An arginine beside a glycine-rich stretch of helix was the most distinctive residue of this site, with hydrophobic surface on either side. The target was 2-oxo-4-hydroxy-4-carboxy-5-ureidoimidazoline decarboxylase from Portuninae, and the binder was a 71-residue minibinder with two helices facing it.

Target: MSHVNSLSDEDFITTFGNLVENCPLVAASVVSCRPFNSLMHLHAEICSFIDELPLKGREGILRGFSMLGLPSLQQTEESRRESKVAGVPELVKSHGTEFNNLNKSYSLKFGFPFVICTWLNKEEDILHGLRSRLHNSPEEELHTGIEEVKKIALLRLKNLVSDDMDSKM

Starting binder: MLSEEEKEKIKRLEKRISEAIEILADYAKKRVEKAAAKNGKDLLKIFNKLIKKEYEYYKPYDSYIFDLIKQ

In silico complex, binder last:
Amino acid sequence: MSHVNSLSDEDFITTFGNLVENCPLVAASVVSCRPFNSLMHLHAEICSFIDELPLKGREGILRGFSMLGLPSLQQTEESRRESKVAGVPELVKSHGTEFNNLNKSYSLKFGFPFVICTWLNKEEDILHGLRSRLHNSPEEELHTGIEEVKKIALLRLKNLVSDDMDSKM
Amino acid sequence: MLSEEEKEKIKRLEKRISEAIEILADYAKKRVEKAAAKNGKDLLKIFNKLIKKEYEYYKPYDSYIFDLIKQ
Repeated sequence: MSHVNSLSDEDFITTFGNLVENCPLVAASVVSCRPFNSLMHLHAEICSFIDELPLKGREGILRGFSMLGLPSLQQTEESRRESKVAGVPELVKSHGTEFNNLNKSYSLKFGFPFVICTWLNKEEDILHGLRSRLHNSPEEELHTGIEEVKKIALLRLKNLVSDDMDSKM
Repeated sequence: MLSEEEKEKIKRLEKRISEAIEILADYAKKRVEKAAAKNGKDLLKIFNKLIKKEYEYYKPYDSYIFDLIKQ
């Protein structure tokens, strides 16, 4: 954590600004909580900020995410790689009509995209999740989606620290 | 393609999208202002740049929803 704690505010936000997809405001909101004593401390501060948001703010967190399996020039590199590893292109090829219809129904029902941490799930689990979570209440699905955001943020954080940064925290 | 009920849902979503940006910005700003009072104003300058960028482009979900209306 010594390296993370010594970054300028700008470099911290640049480095960690996509832990929560397309929402660098979260990194800006936690940078002043330094020094962090561990990865889990940084992750806990991110989660705490998200949990303090009112309902509409948490919906805004979810709206930063891309629609799974839909091409977008705005898709981040992290999102693209995660989707590829989870088999989303194969899912679109084999079940494209059902997948697109479920994504549309989900998006119109809830007002935010379907979010699932693909590092923990496989393509069959993605379709199953879409089918089953579509029936959740809006309040249940907001909570479930936010929990997936927190998982994604942690896995992205672990990758950043193990790749280009000193992983000893 | 879209029913009238679906078109009404999308109109309500446009308002919700604007409100969400404002709420996120407000909660983030409180953290940034507290830090700026203690450690100087550089973080506030960075924050103001981030907020300006948030208003320049629709996020992918917002674009998807607005494109449904155009069909």

Every structure and binding outcome here was computed, not measured. Each round was built on the best design so far, called the reference, and residues are the binder's unless attributed to the target.

## Round 1

With R16D/P60D/Y64D included, the binder was predicted to underperform the reference. Arg16 had formed a salt bridge with target Glu59 and a hydrogen bond to the backbone of target Phe110. Asp16 paired with target Lys56 instead, and Glu19 lost that partner. The other aspartates gave up packing on target Ser66, Met67 and Leu70, a surface probably ill suited to charge.

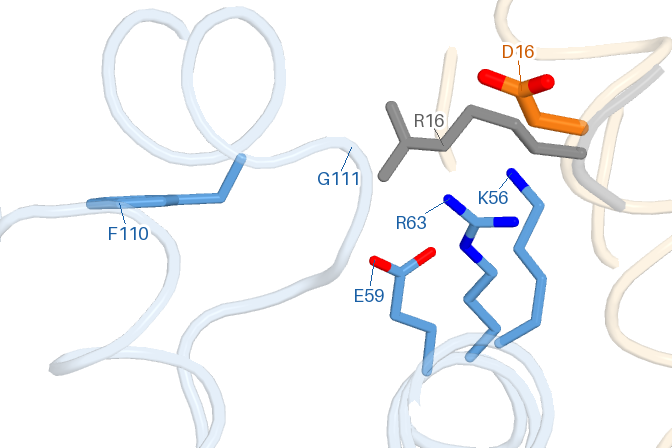
R16D near target Lys56, Glu59 and Phe110, with the old side chain gray, the new one orange and target residues blue. These views use one predicted model apiece and draw its polar contacts as dashes; the text goes by what most predictions agree on, which may be fewer bonds.

## Round 2

The I23V/L24V/K59D variant bound less tightly than the reference in the prediction. Val23 kept the same partners and Asp59 made no steady contact. The shorter Val24 touched target Phe49, Gly57, Gly60 and Ile61 but lost target Leu53. Tyr61 also lost packing on target Arg63 and Met67.

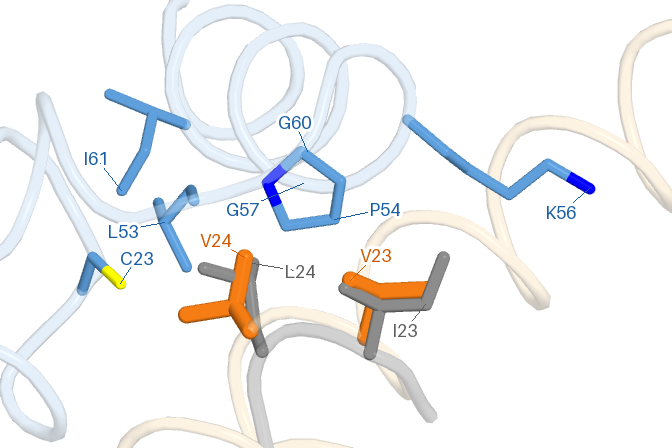
L24V and I23V beside target Leu53, Pro54, Gly57 and Ile61.

## Round 3

Relative to the reference, E19K/Y27E/Y64R seemed to strongly disfavor the modelled complex. No reliable placement emerged, so only the old contacts offered clues. Glu19 had paired with target Lys56, which a lysine would repel. Tyr27 had covered target Phe49, Leu53 and Pro54, a greasy patch unlikely to welcome glutamate.

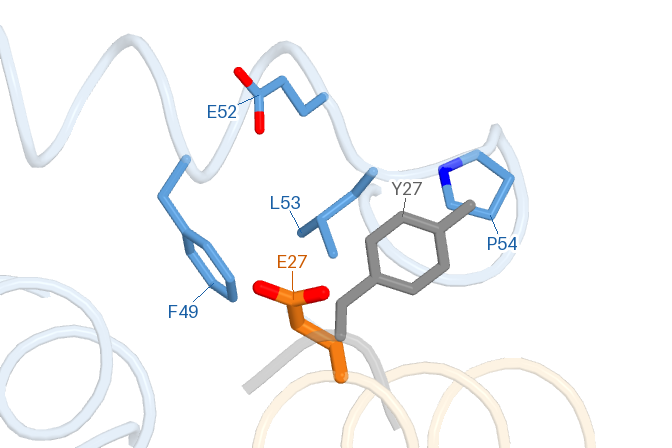
Y27E laid onto the earlier pose, with target Phe49, Glu52, Leu53 and Pro54.

## Round 4

The F47L/D62G variant, modelled with the target, was seemingly a weaker binder. Leu47 still packed on target Leu25, and Asp62 had only grazed target Arg63. Yet the binder shifted, and Arg31 lost its hydrogen bond to the backbone of target Ser29. Glycine may have loosened the helix, but the contacts did not settle the cause.

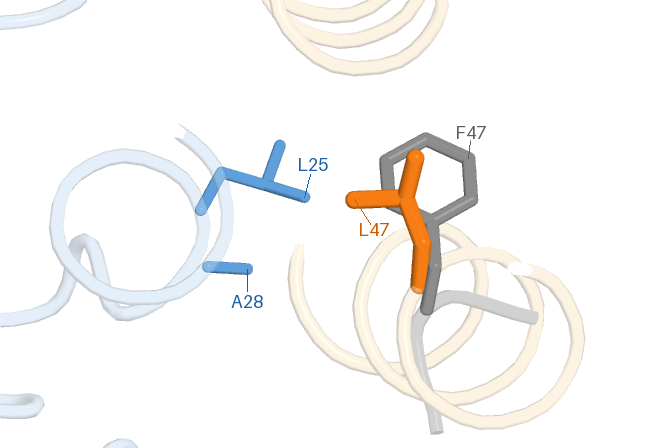
F47L next to target Leu25 and Ala28.

## Round 5

What I23W/I65Q produced was much weaker predicted binding, with no trustworthy pose. Ile23 had rested on target Pro54, Lys56 and Gly57, close to the backbone, where tryptophan may not have fitted. Ile65 had only brushed target Ser107 and Leu108.

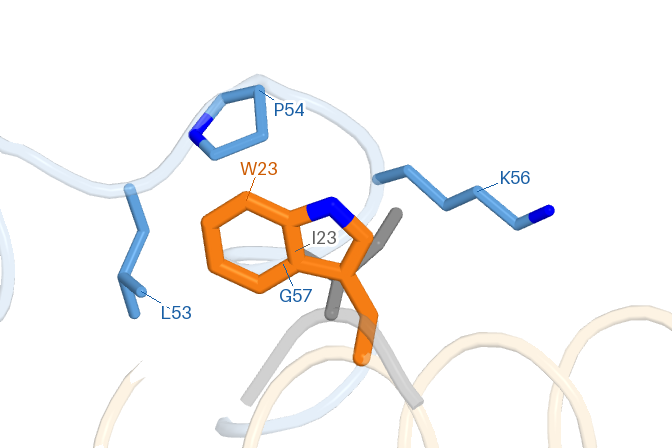
I23W with target Leu53, Pro54, Lys56 and Gly57.

## Round 6

With R31Q/L43V, the binder was expected to fall short of the reference. Arg31 had bridged to target Glu52, packed on target Phe49 and bonded to the backbone of target Ser29. Glutamine lacks that charge and reach. The binder docked differently, with Gln31 bonding to target Glu10 and Val43 missing the leucine's contacts with target Asp9 and Val31.

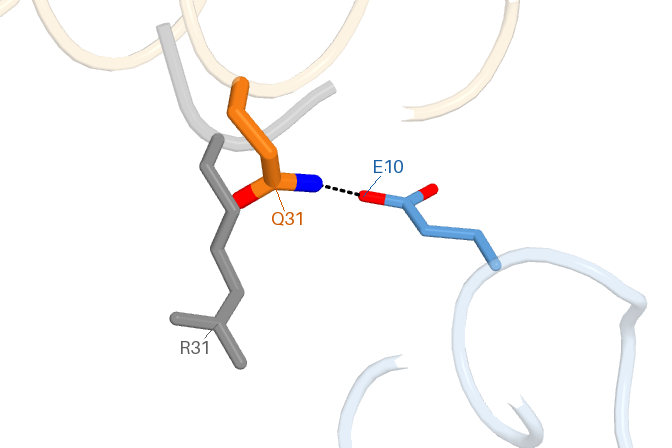
R31Q near target Glu10, with the old binder laid onto the new pose.

## Round 7

The E19R/L43F/L50F complex was computed to be less tight than the reference. The pose was different, and none of the new side chains held a steady contact. The salt bridge to target Lys56 was gone, as was Leu50's packing on target Pro24 and Leu25. The rings may have been too bulky for the leucines' places.

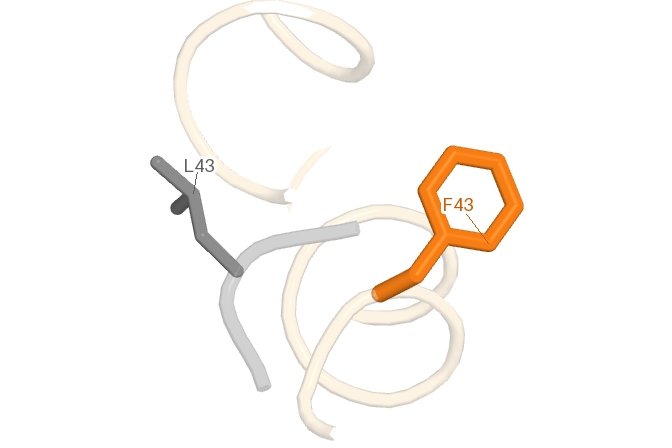
L43F, with the old binder laid onto the new pose and no target residue close enough to draw.

## Round 8

Against the reference, L43R/I46M/Y61W appeared to disfavor binding in the model. Tyr61 had nestled among target Met67, Phe112 and Pro113, hydrogen bonding to the nearby backbone. In a different pose, Trp61 sat on the patch around target Leu25, Leu53 and Ile61, while Arg43 and Met46 held nothing steadily. Tryptophan may have been unable to reproduce the tyrosine's fit.

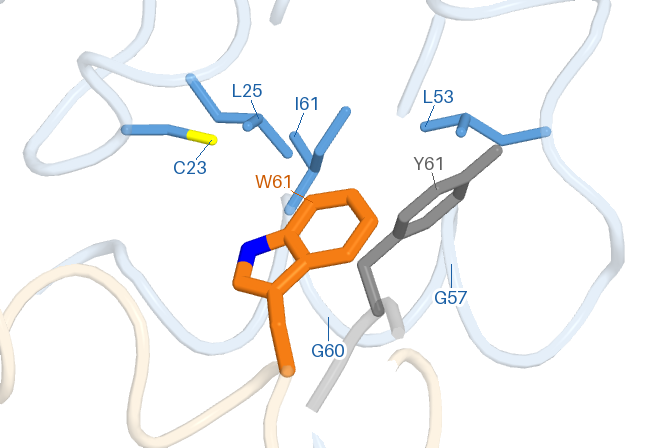
Y61W among target Leu25, Leu53 and Ile61, with the old binder laid onto the new pose.

## Round 9

Modelled in the complex, Y57I/Y58H/I65L was seemingly a stronger binder. Tyr57 had lacked a steady partner, whereas Ile57 packed on target Asn22. His58 traded a backbone hydrogen bond with target Gln74 for packing on target Gly60 and Arg63, and Leu65 settled onto target Ser107 and Gly111. Closer packing along the second helix plausibly helped, and all three replacements entered the reference.

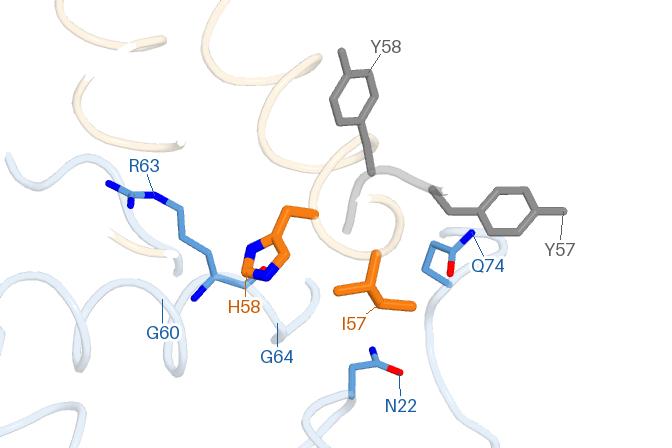
Y58H and Y57I near target Asn22, Gly60, Arg63 and Gln74.

## Round 10

R16D/I46L produced far weaker predicted binding. Leu46 kept target Asp9 and Glu10 and added target Ile13. As in round 1, Asp16 abandoned target Glu59 and Phe110 for target Lys56, and Glu19 lost its salt bridge. The repetition cast suspicion on the charge reversal, though it was never tested alone.

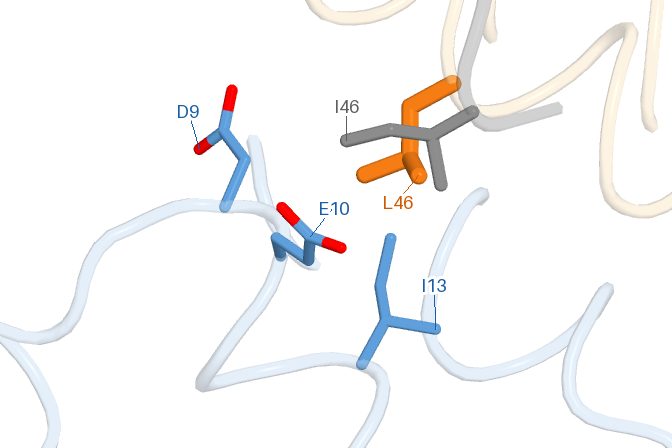
I46L beside target Asp9, Glu10 and Ile13.

## Round 11

Carrying L50D/I57Y, the binder was predicted to trail the reference badly, and it could not be placed with confidence. Tyr57 restored a residue that the starting design had accommodated. The likelier problem was Asp50, which put a charge where leucine had packed on target Pro24.

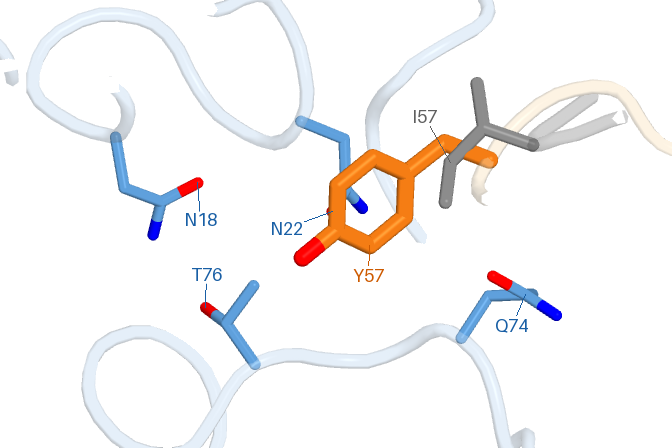
I57Y laid onto the earlier pose, near target Asn18, Asn22 and Gln74.

## Round 12

The A35S/I46E/L50M variant bound far less tightly than the reference in the model, without a dependable pose. Ile46 had lain against target Asp9 and Glu10, so glutamate there was probably repelled. Met50 also replaced the leucine on target Pro24, while Ala35 had only skimmed target Ser32.

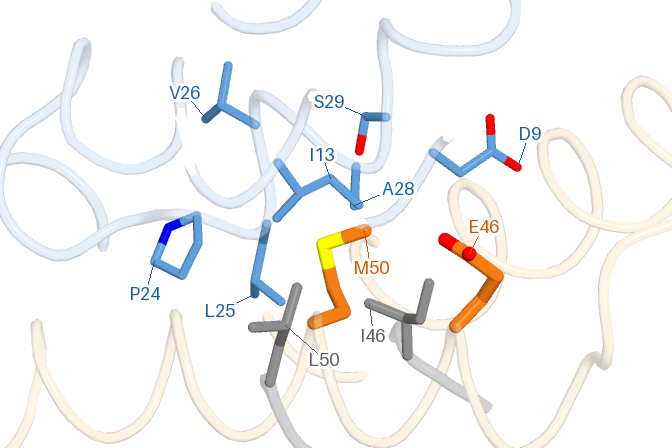
L50M and I46E laid onto the earlier pose, with target Asp9, Ile13, Pro24 and Leu25.

## Round 13

Compared with the reference, I17K/L24Y seemed to disfavor the predicted complex. Lys17 still packed on target Arg63 but brought a positive charge toward it. Tyr24 reached target Cys23 and Val26, while His58 lost target Gly60 and Arg63. The larger ring may have propped the second helix away.

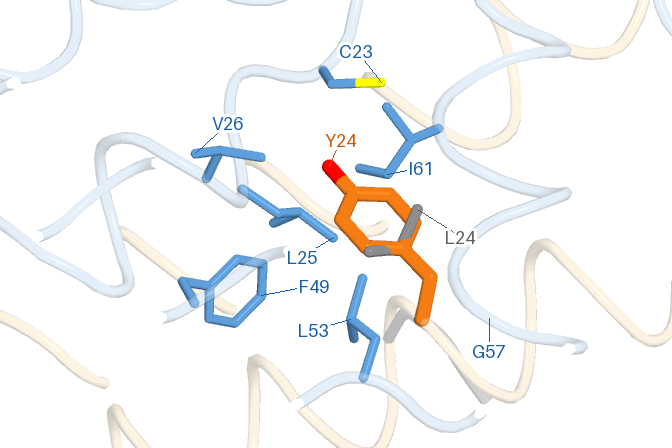
L24Y among target Cys23, Leu25, Val26, Phe49, Leu53 and Ile61.

## Round 14

The I23L/R31Y/Y61A variant was, as modelled, a much weaker binder, with no credible placement. Tyr31 could not renew the salt bridge to target Glu52, and Ala61 lacked the ring that had packed on target Phe112 and Pro113. With both anchors removed, little could be learned about Leu23.

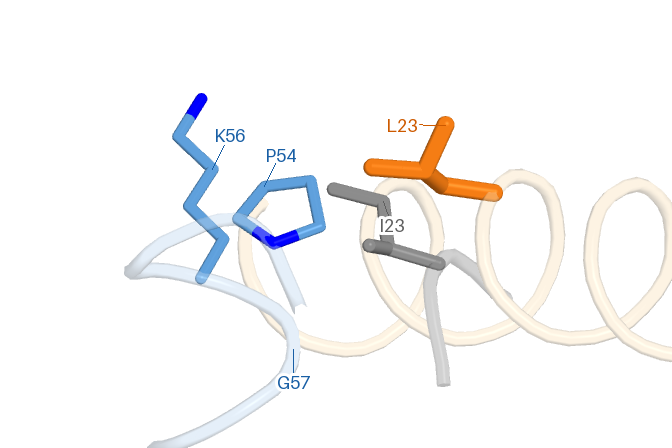
I23L laid onto the earlier pose, by target Pro54, Lys56 and Gly57.

## Round 15

What A20E/I23T produced was much tighter predicted binding. Ala20 had scarcely reached the target, but Glu20 packed on target Lys56 and Glu59 and formed a salt bridge with target Arg63, despite the like charge nearby. Thr23 kept the isoleucine's partners. The new ion pair was a plausible explanation, though neither replacement was isolated. This variant became the reference.

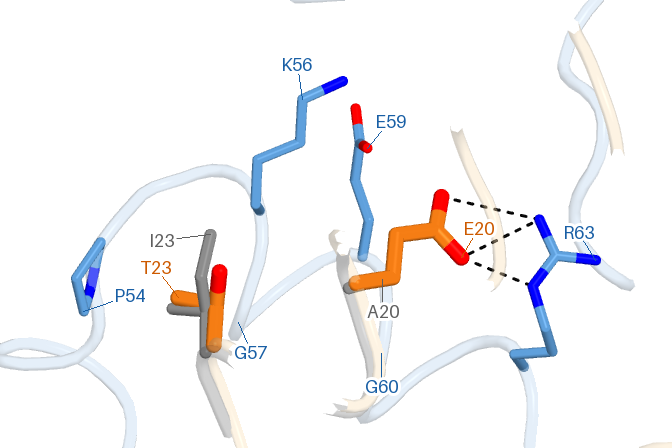
A20E and I23T along target Pro54, Lys56, Glu59 and Arg63.

## Round 16

With R12E/E54V, the binder was expected to underperform the reference. Position 12 had no steady contact before or after, and Val54 kept target Leu25 while adding target Pro24. Elsewhere, Glu20 lost target Lys56 and Tyr61 lost target Met67. The local contacts did not explain the decline.

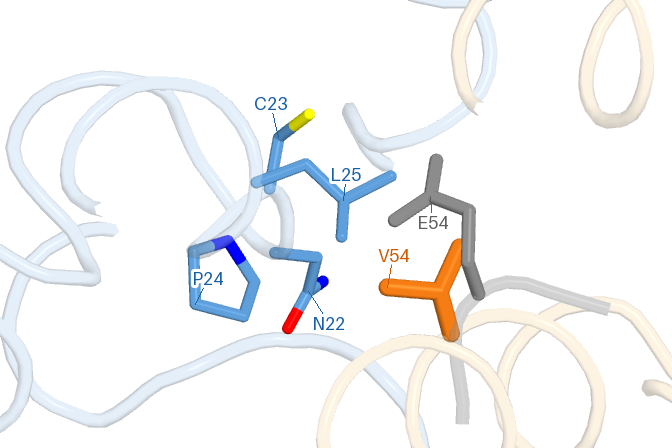
E54V beside target Pro24 and Leu25.

## Round 17

The E20G/N39H/L68Q complex was predicted to be far looser than the reference. Gly20 gave up the salt bridge to target Arg63 and may also have destabilized its helix. Gln68 kept target Lys104 but lost the leucine's packing on target Leu108. Position 39 had hardly engaged the target to begin with.

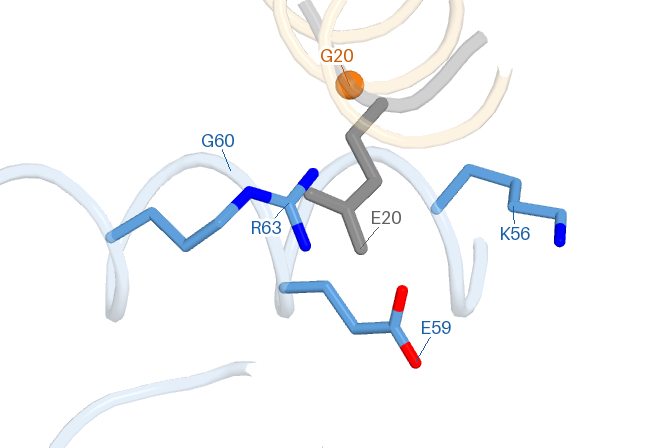
E20G facing target Lys56, Glu59, Gly60 and Arg63.

## What the predictions favor

The best design was the round 15 variant, carrying A20E/I23T/Y57I/Y58H/I65L. Its modelled interface was confident, and it was predicted to bind far better than the start.

Final binder: MLSEEEKEKIKRLEKRISEEIETLADYAKKRVEKAAAKNGKDLLKIFNKLIKKEYEIHKPYDSYLFDLIKQ

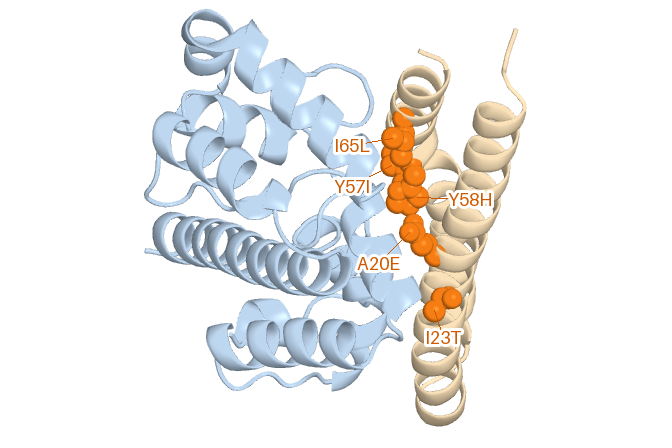
The whole final complex, with the target pale blue, the binder pale orange and side chains that differ from the start as orange spheres.

Replacements always came in groups, so preferences at single positions remain inferences. On the first helix, the predictions favored matched charges: Arg16 for target Glu59, Glu20 for target Arg63 and Arg31 for target Glu52. Between them, they favored a compact Thr23 against target Gly57, with Leu24 and Tyr27 covering the patch formed by target Phe49, Leu53 and Ile61.

On the second helix, they favored hydrophobic side chains at 43, 46, 47 and 50, facing the target's surface from Asp9 to Val31, and Ile57 and His58 against target Asn22 and Arg63. Tyr61 supplied both packing and hydrogen bonds at the target's Phe112 loop, flanked by Tyr64 on target Met67 and Leu70, and by Leu65 and Leu68 on target Leu108.

The predictions argued against an acid at 16, glycine at 20, bulky rings at 23 and 24, charges at 27, 46, 50 and 64, and giving up Arg31 or Tyr61.